Antibody substitutions against a LysR-type helix-turn-helix protein

The target is a Phyllobacteriaceae protein containing a LysR-type helix-turn-helix domain, and the sequence used may represent just one domain. The binder, an antibody Fv, meets a mostly helical site bordered by a short strand and loops.

Target sequence: MDMIEAMKVAVAVARHNSFSSASRDLRLSAASVSRIVADLEADLGVRLFNRTTRQINLTDAGMEFVQKSTCLLEELDLMRSAVRERHDTPAASSTSPA

Starting Fv: VH: EVKLVESGGDLVKPGGSLKLSCAASGFTVSVYSMSWVRQTPDKRLEWVATIDVILGKIYYPDSVKGRFTISRDNAKNTLYLQIDSLKSEDTAIYFCARNVGGIAMDYWGQGTSVTVSS VL: DIVMTQSPATLSVTPGDRVSLSCRASQTVYTFLHWYQQKSHESPRLLIKFASTLVSGIPSRFSGSGSGSDFTLSINSVEPEDVGVYYCQNTLQWPVTFGGGTKLEIK

Co-folded model of the target and the binder:
């Protein structure tokens, strides 16, 4: 299971309050979004979304997962950008060639 | 350190257009989700656009969708808001903001004033 | 859309008072609620994220509490520089929405 994809799917479902709207936003089928969420819940051993209501309701675990996933995805992007900036044109521009 | 400076606000007639700019320094604009929020004369805050880097998408509320376009120029480290088909209800101070924790906003510019009147 | 309702609209206090500002969401936002301060002639400033997490650099006299639909911003001992308008913000889902604000003033 691609955990980064699963985190993005969970965040999108929460933000759109809808599996179908999240699927359109991510350009995934509704079946794929449902499968990714179900696989994620199986991997974690907990439910993240209450599936018995007309509106999406986060469980306590779902709230925690979505909040932490949002923060982790943000930190991942910052880390990647920091690495690129430190090593951008590394040999020629600001210091002696290594 | 982190600084955001908006410009491009003006007095315009209904139906007109403006392009607002937000020059960023102290961080790379392409790495962060960025938003525009406006403050109307009654002091209410209304979110109007976000470029979200987490999901890689752009979002607008229904009130401005189709009329407003958020964009950025990474080479100039600048965020833009094109505002078309202006209405009197678009009169506001427009802030750009950097997002944190998804869509909370940890740094804001000083704002640029847009007035739409006949 | 999630409607955020803040009360009171205006709060007049004496320096040193403990104050509490209320924010209610029209449906649960869990902990996806943030607080901002806007001083006169300034832009908003993030104080508290995720209902209760104090932002780095914000004085410890500020605190946030609540979960679900009822939230409180507390100032343990108000100082004159705390004058301004305080806004809560929903970020659970689109559209993100702000409350109408509570104006804090010193008697």
């Amino acid at each position: 299971m691609d955990m980064i994809e699963a985190m993005k799917v969970a965040v999108a479902v929460a933000r759109h309050n809808s599996f179908s709207s999240a699927s359109r936003d991510l350009r995934l089928s509704a079946a794929s979004v449902s499968r990714i969420v179900a696989d994620l819940e199986a991997d974690l051993g907990v439910r993240l979304f209450n599936r018995t209501t007309r509106q999406i309701n986060l469980t306590d675990a779902g709230m925690e997962f979505v909040q932490k996933s949002t923060c982790l995805l943000e930190e991942l992007d910052l880390m990647r950008s920091a690495v690129r900036e430190r090593h951008d044109t590394p040999a020629a521009s600001s210091t002696s060639p290594a | 350190e982190v600084k955001l400076v908006e410009s491009g606000g003006d007095l315009v007639k209904p139906g007109g257009s403006l392009k607002l700019s937000c020059a960023a320094s102290g961080f790379t604009v392409s790495v962060y989700s960025m938003s525009w929020v406006r403050q109307t004369p009654d002091k209410r805050l209304e979110w109007v656009a976000t470029i979200d880097v987490i999901l890689g998408k752009i979002y607008y509320p229904d009130s401005v969708k189709g009329r407003f376009t958020i964009s950025r120029d990474n080479a100039k480290n600048t965020l833009y808001l094109q505002i078309d088909s202006l209405k009197s209800e678009d009169t506001a101070i427009y802030f750009c903001a950097r997002n944190v924790g998804g869509i909370a906003m940890d740094y804001w510019g000083q704002g640029t004033s847009v007035t739409v009147s006949s | 859309d999630i409607v955020m309702t803040q009360s009171p609209a205006t709060l007049s206090v004496t320096p040193g008072d403990r104050v509490s500002l209320s924010c209610r969401a029209s449906q649960t936002v869990y902990t996806f609620l943030h607080w901002y301060q806007q001083k006169s002639h300034e832009s908003p400033r993030l104080l508290i994220k995720f209902a209760s997490t104090l932002v780095s650099g914000i004085p410890s006299r500020f605190s946030g509490s609540g979960s679900g639909s009822d939230f409180t911003l507390s100032i343990n001992s108000v100082e004159p520089e705390d004058v301004g308008v305080y806004y809560c913000q929903n970020t659970l889902q689109w559209p993100v929405t702000f409350g109408g604000g509570t104006k804090l003033e010193i008697k």

All structures and binding effects described here, however plausible, are computed predictions, not measurements. Numbering runs sequentially along each chain. Antibody residues carry a VH or VL label, and unlabelled residues belong to the target. Each variant is built on and compared with the current lead, initially the starting Fv.

1. VH Ile54Val and VH Tyr59Leu change CDR-H2, where the isoleucine rests against Leu73 and Glu74 and the tyrosine hydrogen-bonds to Asp25. The variant ranks far worse. Neither replacement holds a steady contact, and the salt bridge from VH Asp52 to Arg15 disappears. Both side chains are probably too short, and leucine also lacks the hydroxyl that suits Asp25.

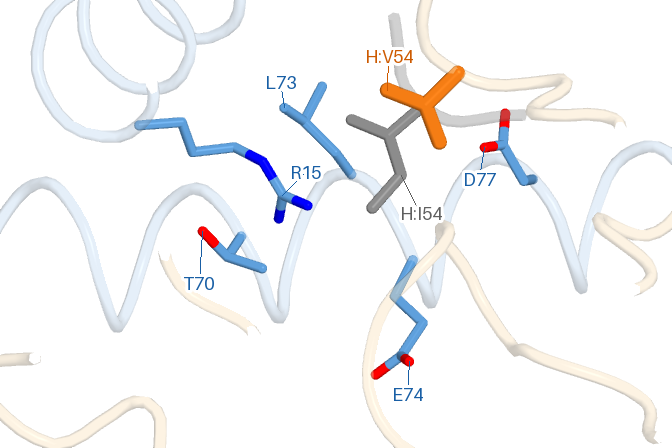
VH Ile54Val near Arg15, Leu73 and Glu74, with the old side chain gray, the new one orange and target residues blue. Throughout, dashed lines are the polar contacts of just the one model drawn; the text follows the consensus of the predictions, so the two can differ.

2. VH Asp52Glu lengthens the partner of Arg15, while VL Tyr30Gln replaces a CDR-L1 ring that lies against Leu58 and Met63 and hydrogen-bonds to the Leu58 backbone. This pair ranks far worse. No reliable placement of the Fv emerges, so the new contacts are unknown. Losing aromatic surface or disturbing the salt bridge could each be responsible.

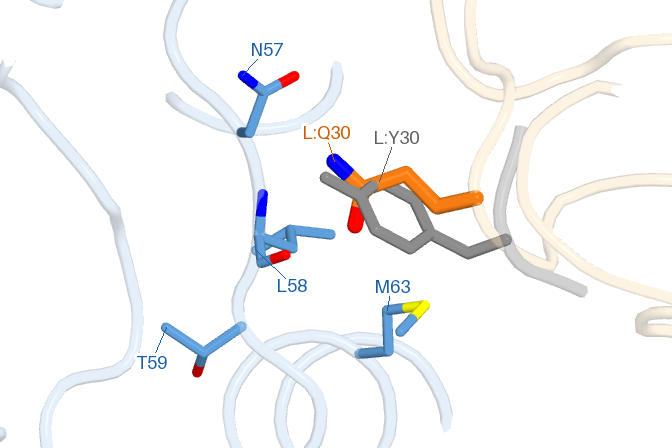
VL Tyr30Gln beside Asn57, Leu58 and Met63.

3. In CDR-H3, VH Asn99Asp alters a residue without a stable contact, and VH Val100Ile enlarges one that grazes Glu74. The ranking falls far below the current lead. The isoleucine settles against Glu74 and the aspartate brushes it, while the VH Asp52 salt bridge and the VL Thr31 hydrogen bond to Gln67 are lost. Repulsion between neighboring acids is one possible cause.

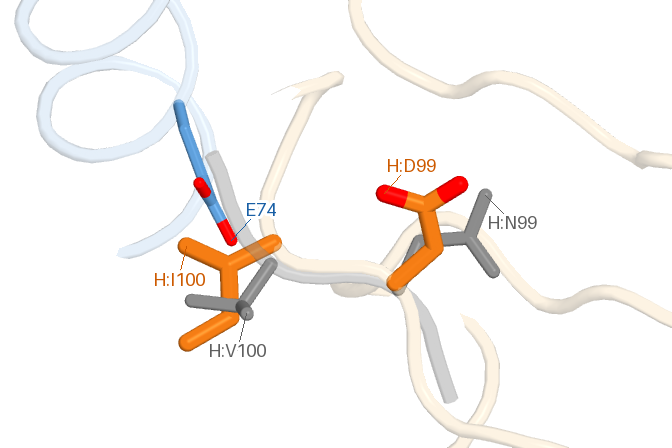
VH Val100Ile and VH Asn99Asp with Glu74.

4. VH Val53Arg replaces a CDR-H2 residue that only skims Asp77, and VH Asp106Leu removes a CDR-H3 charge with no regular target partner. The variant ranks better and becomes the current lead. The arginine forms a salt bridge with Asp77, while the leucine makes no lasting contact. Both substitutions make the Fv more positive, which may suit this acidic helix, but their contributions cannot be separated.

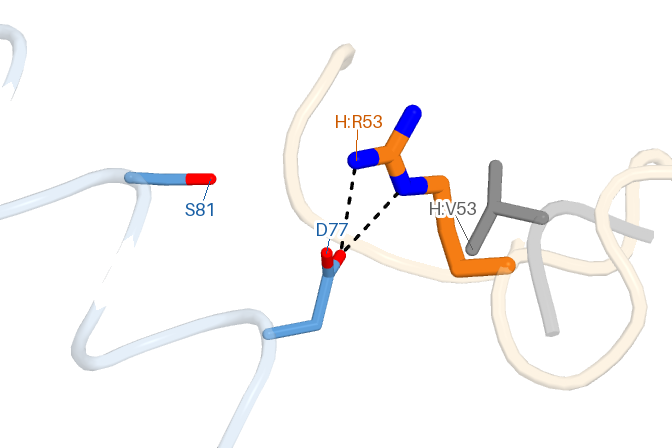
VH Val53Arg near Asp77 and Ser81.

5. VH Ile51Leu changes a CDR-H2 residue with no steady target contact, and VH Tyr59Trp replaces the hydrogen-bond partner of Asp25. Together they rank far worse. The leucine remains uninvolved, the tryptophan leans on His16 instead of Asp25, and VL Trp94 loses its backbone hydrogen bond to Arg15. A larger ring apparently cannot stand in for the tyrosine, although the leucine might also disturb the loop.

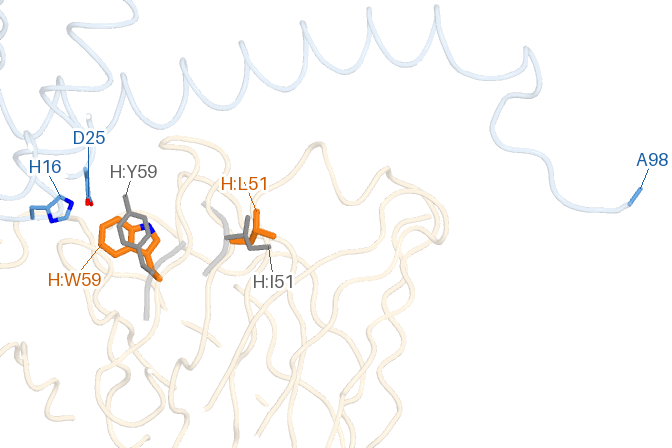
VH Tyr59Trp and VH Ile51Leu, with His16 and Asp25.

6. VH Ile103Leu reshapes a CDR-H3 side chain lying against Arg15, and VL Thr53Glu adds charge at a CDR-L2 position that does not engage the target. The result ranks better, and both substitutions are carried forward. The leucine still meets Arg15, the glutamate finds no partner, and VL Trp94 gains contact with His16. A snugger fit here is possible, but the contacts do not clearly explain the gain.

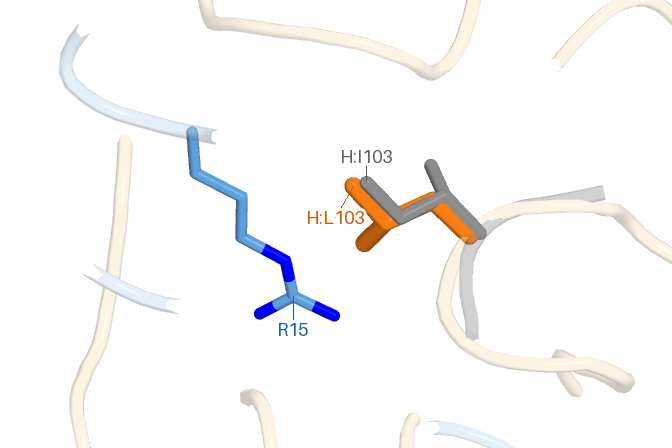
VH Ile103Leu next to Arg15.

7. VH Val31Thr puts a hydroxyl on a CDR-H1 residue touching Leu78 and Ser81, while VL Leu33Val shortens a CDR-L1 residue with no steady contact. The ranking is essentially unchanged, and the current lead stays. Threonine keeps Ser81 but lets go of Leu78, and the new valine remains uninvolved. That particular Leu78 contact seems to matter little.

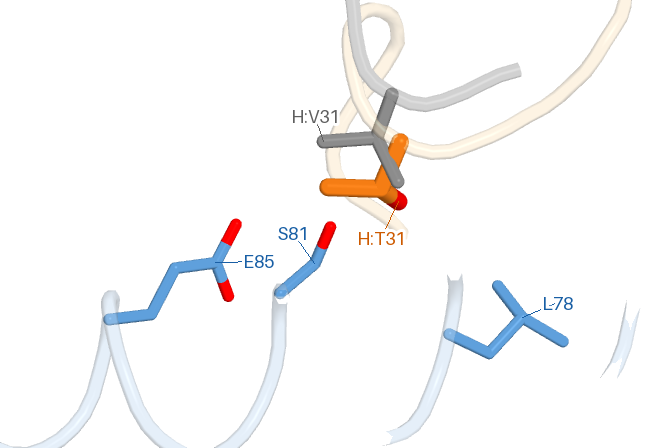
VH Val31Thr with Leu78, Ser81 and Glu85.

8. VH Asp52Ala and VH Tyr59Ser trim the partners of Arg15 and Asp25, respectively. This variant ranks far worse. Neither small residue holds the target, and the Fv shifts: VH Ile54 moves from Thr70 and Leu73 to Asp77, and VH Leu55 leaves Lys8. A new salt bridge from VH Lys57 to Asp25 does not compensate. The original polar pairings probably help position CDR-H2.

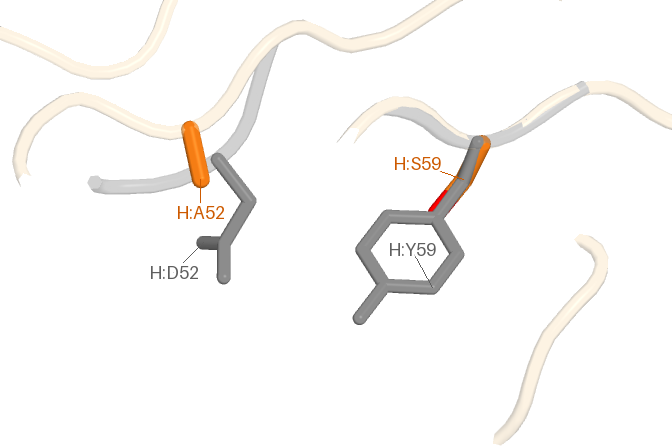
VH Tyr59Ser and VH Asp52Ala, with the earlier binder overlaid on the variant's placement and no target residue near enough to draw.

9. VH Asp52Glu again extends the acid facing Arg15, now alongside VH Gly102Asp, at a CDR-H3 residue whose backbone hydrogen-bonds to Glu74. The combination ranks far worse. Both acids form salt bridges with Arg15, but the Glu74 bond goes, as do contacts from VL Gln93 to Asn17 and VL Trp94 to His16. Extra charge pairing may come at the cost of crowding, or of a backbone shape that needs glycine.

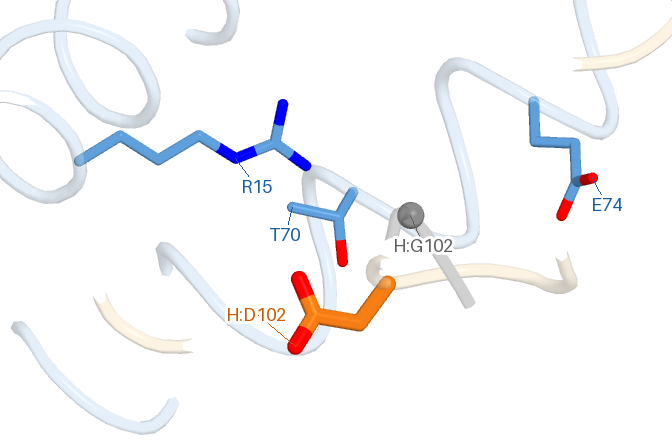
VH Gly102Asp among Arg15, Thr70 and Glu74.

10. VH Thr28Ser and VH Val31Thr both lie in CDR-H1, where the original threonine now just grazes Glu85 and the valine touches Leu78 and Ser81. The variant ranks about level with the current lead and is not adopted. Serine still brushes Glu85, and the new threonine keeps only Ser81. This edge of the interface appears tolerant of conservative changes.

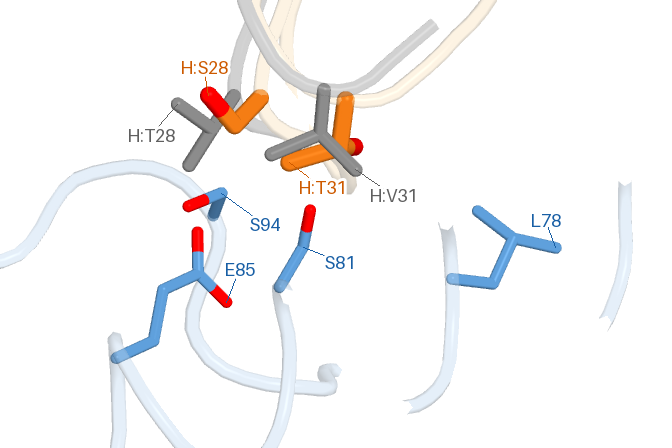
VH Val31Thr and VH Thr28Ser near Leu78, Ser81 and Glu85.

11. VH Lys57Gly removes a CDR-H2 side chain that lies along Asp25 and hydrogen-bonds to its backbone, while VH Val100Thr changes the residue skimming Glu74. The ranking hardly moves, so neither is kept. Glycine only brushes Asp25, and threonine only brushes Glu74. Nearby contacts rearrange, with VH Gly101 gaining a backbone bond to Arg15 and VH Gly102 losing its bond to Glu74. The lysine looks dispensable.

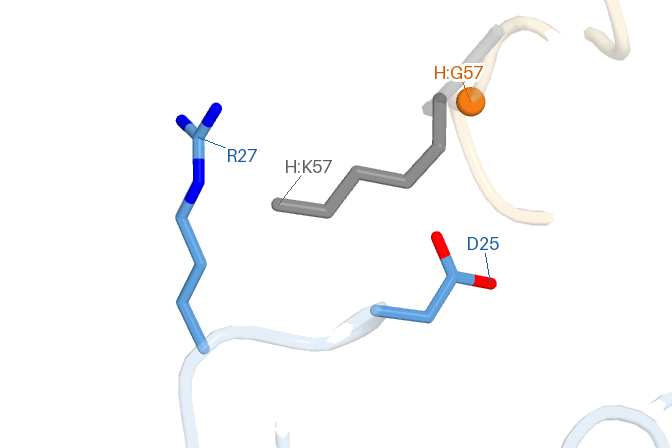
VH Lys57Gly beside Asp25 and Arg27.

12. VH Thr28Ser, at the light contact with Glu85, is paired with VH Arg53Met, at the salt bridge to Asp77. The variant ranks much the same, leaving the current lead in place. Serine and methionine only graze those respective residues. The bridge therefore seems unnecessary, which cautions against crediting it alone for the gain in variant 4.

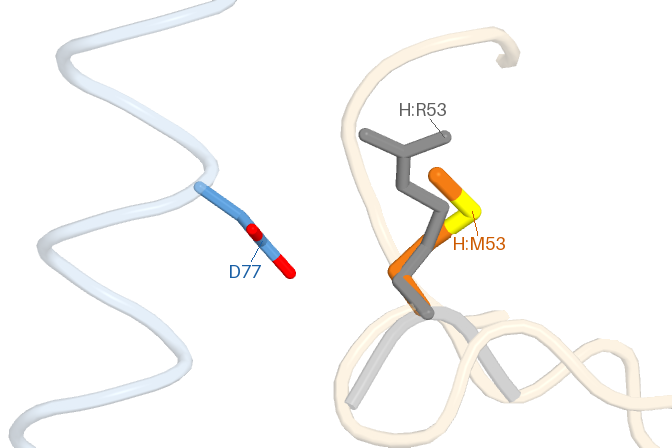
VH Arg53Met next to Asp77.

13. VH Leu55Arg replaces a CDR-H2 residue nestled against Lys8 and Ala12, and VL Phe32Asn replaces a CDR-L1 ring resting on Val66 and Gln67. The ranking is far worse. The model cannot place this Fv with confidence. Both substitutions trade nonpolar surface for polar groups, and the arginine would bring like charge near Lys8, so either could be the cause.

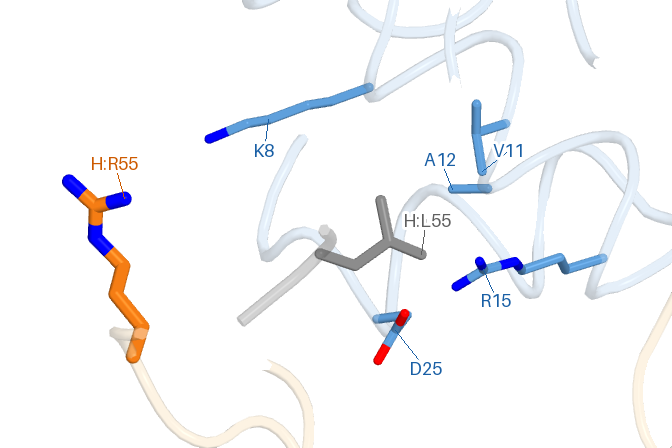
VH Leu55Arg overlaid on the earlier design's placement, near Lys8, Val11, Ala12 and Arg15.

14. VH Leu103Glu puts an acid at a position touching Arg15, while VL Tyr30Trp enlarges the ring that meets Leu58 and Met63. This pair ranks worse. Glutamate keeps the Arg15 contact and adds a salt bridge, but tryptophan retains only Met63, losing the Leu58 backbone bond. That loss may outweigh the bridge, or the acid may itself be costly to bury.

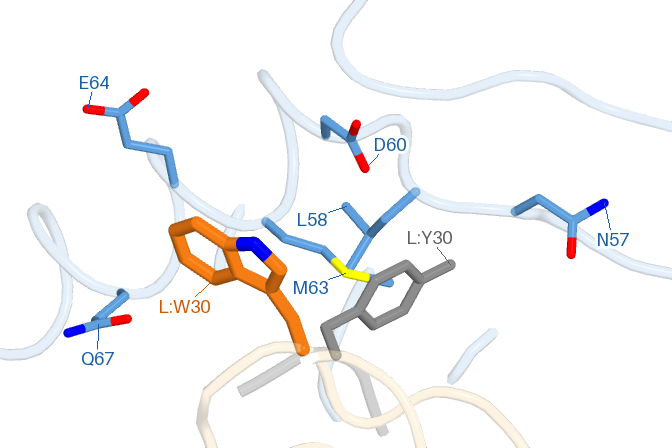
VL Tyr30Trp with Asn57, Leu58, Met63 and Gln67.

15. VH Lys57Gly again removes the side chain contacting Asp25, this time with VH Val100Arg at the position grazing Glu74. The variant ranks better and takes over as the current lead. Glycine has no steady contact, while arginine forms a salt bridge with Glu75. Variant 11 had the same glycine with threonine and brought no gain, which points to the arginine, probably through its reach and positive charge.

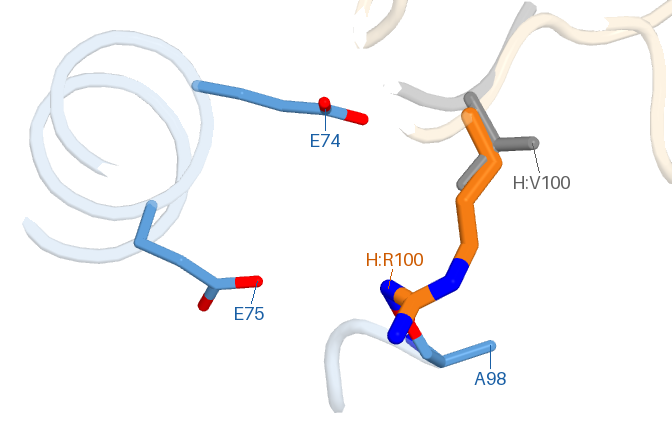
VH Val100Arg near Glu74 and Glu75.

16. VH Arg100Asn replaces the partner of Glu75, and VL Trp94His shrinks a CDR-L3 ring that covers Arg15 and His16 while its backbone bonds to that of Arg15. The result ranks far worse. Asparagine merely brushes Glu74, and histidine preserves the backbone bond but loses the ring contacts. Losing the salt bridge and the broad aromatic surface may both contribute.

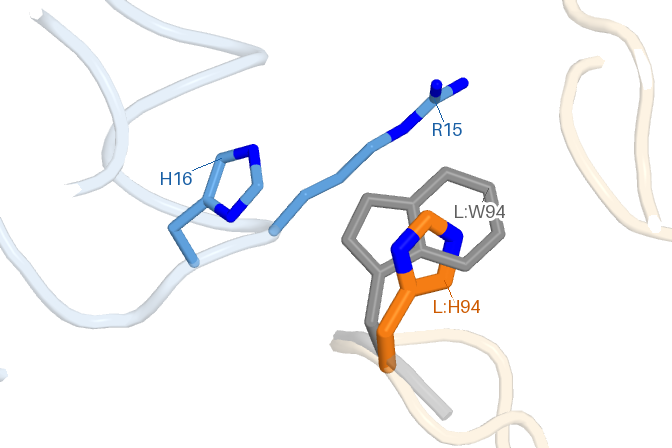
VL Trp94His beside Arg15 and His16.

The best design overall is variant 15, which ranks far better than the start and has a confidently predicted interface. It carries VH Val53Arg, VH Lys57Gly, VH Val100Arg, VH Ile103Leu, VH Asp106Leu and VL Thr53Glu.

Final Fv: VH: EVKLVESGGDLVKPGGSLKLSCAASGFTVSVYSMSWVRQTPDKRLEWVATIDRILGGIYYPDSVKGRFTISRDNAKNTLYLQIDSLKSEDTAIYFCARNRGGLAMLYWGQGTSVTVSS VL: DIVMTQSPATLSVTPGDRVSLSCRASQTVYTFLHWYQQKSHESPRLLIKFASELVSGIPSRFSGSGSGSDFTLSINSVEPEDVGVYYCQNTLQWPVTFGGGTKLEIK

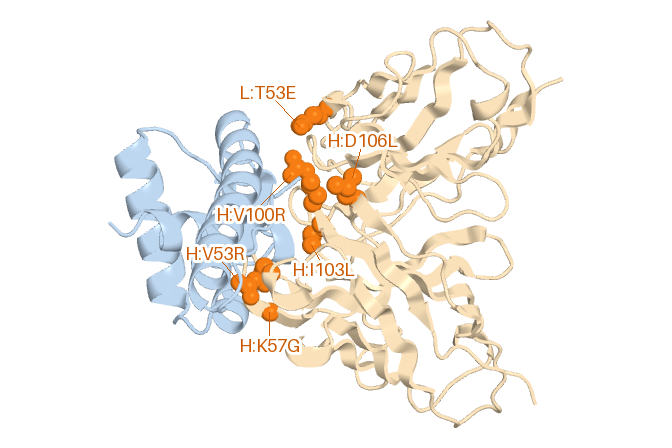
The final complex, with the target pale blue, the binder pale orange and side chains differing from the start as orange spheres.

The predictions favor a binder that surrounds Arg15 with a short acid at VH 52, leucine at VH 103 and tryptophan at VL 94. They favor tyrosines at VH 59 and VL 30, whose hydroxyls suit Asp25 and the Leu58 backbone. Nonpolar contacts come from VH Ile54 on the helix around Leu73, VH Leu55 near Ala12 and VL Phe32 against Val66. Along the acidic helix, the best-supported addition is a long positive side chain at VH 100 reaching Glu75, while VH Gly101 and VH Gly102 offer their backbones to Glu74. VH 28, 31, 53 and 57 appear more forgiving.

Because the substitutions come in pairs, most individual preferences remain inferences. With that caveat, the predictions favor avoiding extra acids in CDR-H3, replacement of either tyrosine, and smaller or more polar residues at the main nonpolar contacts. A new salt bridge does not by itself ensure better predicted binding, especially when existing contacts are lost.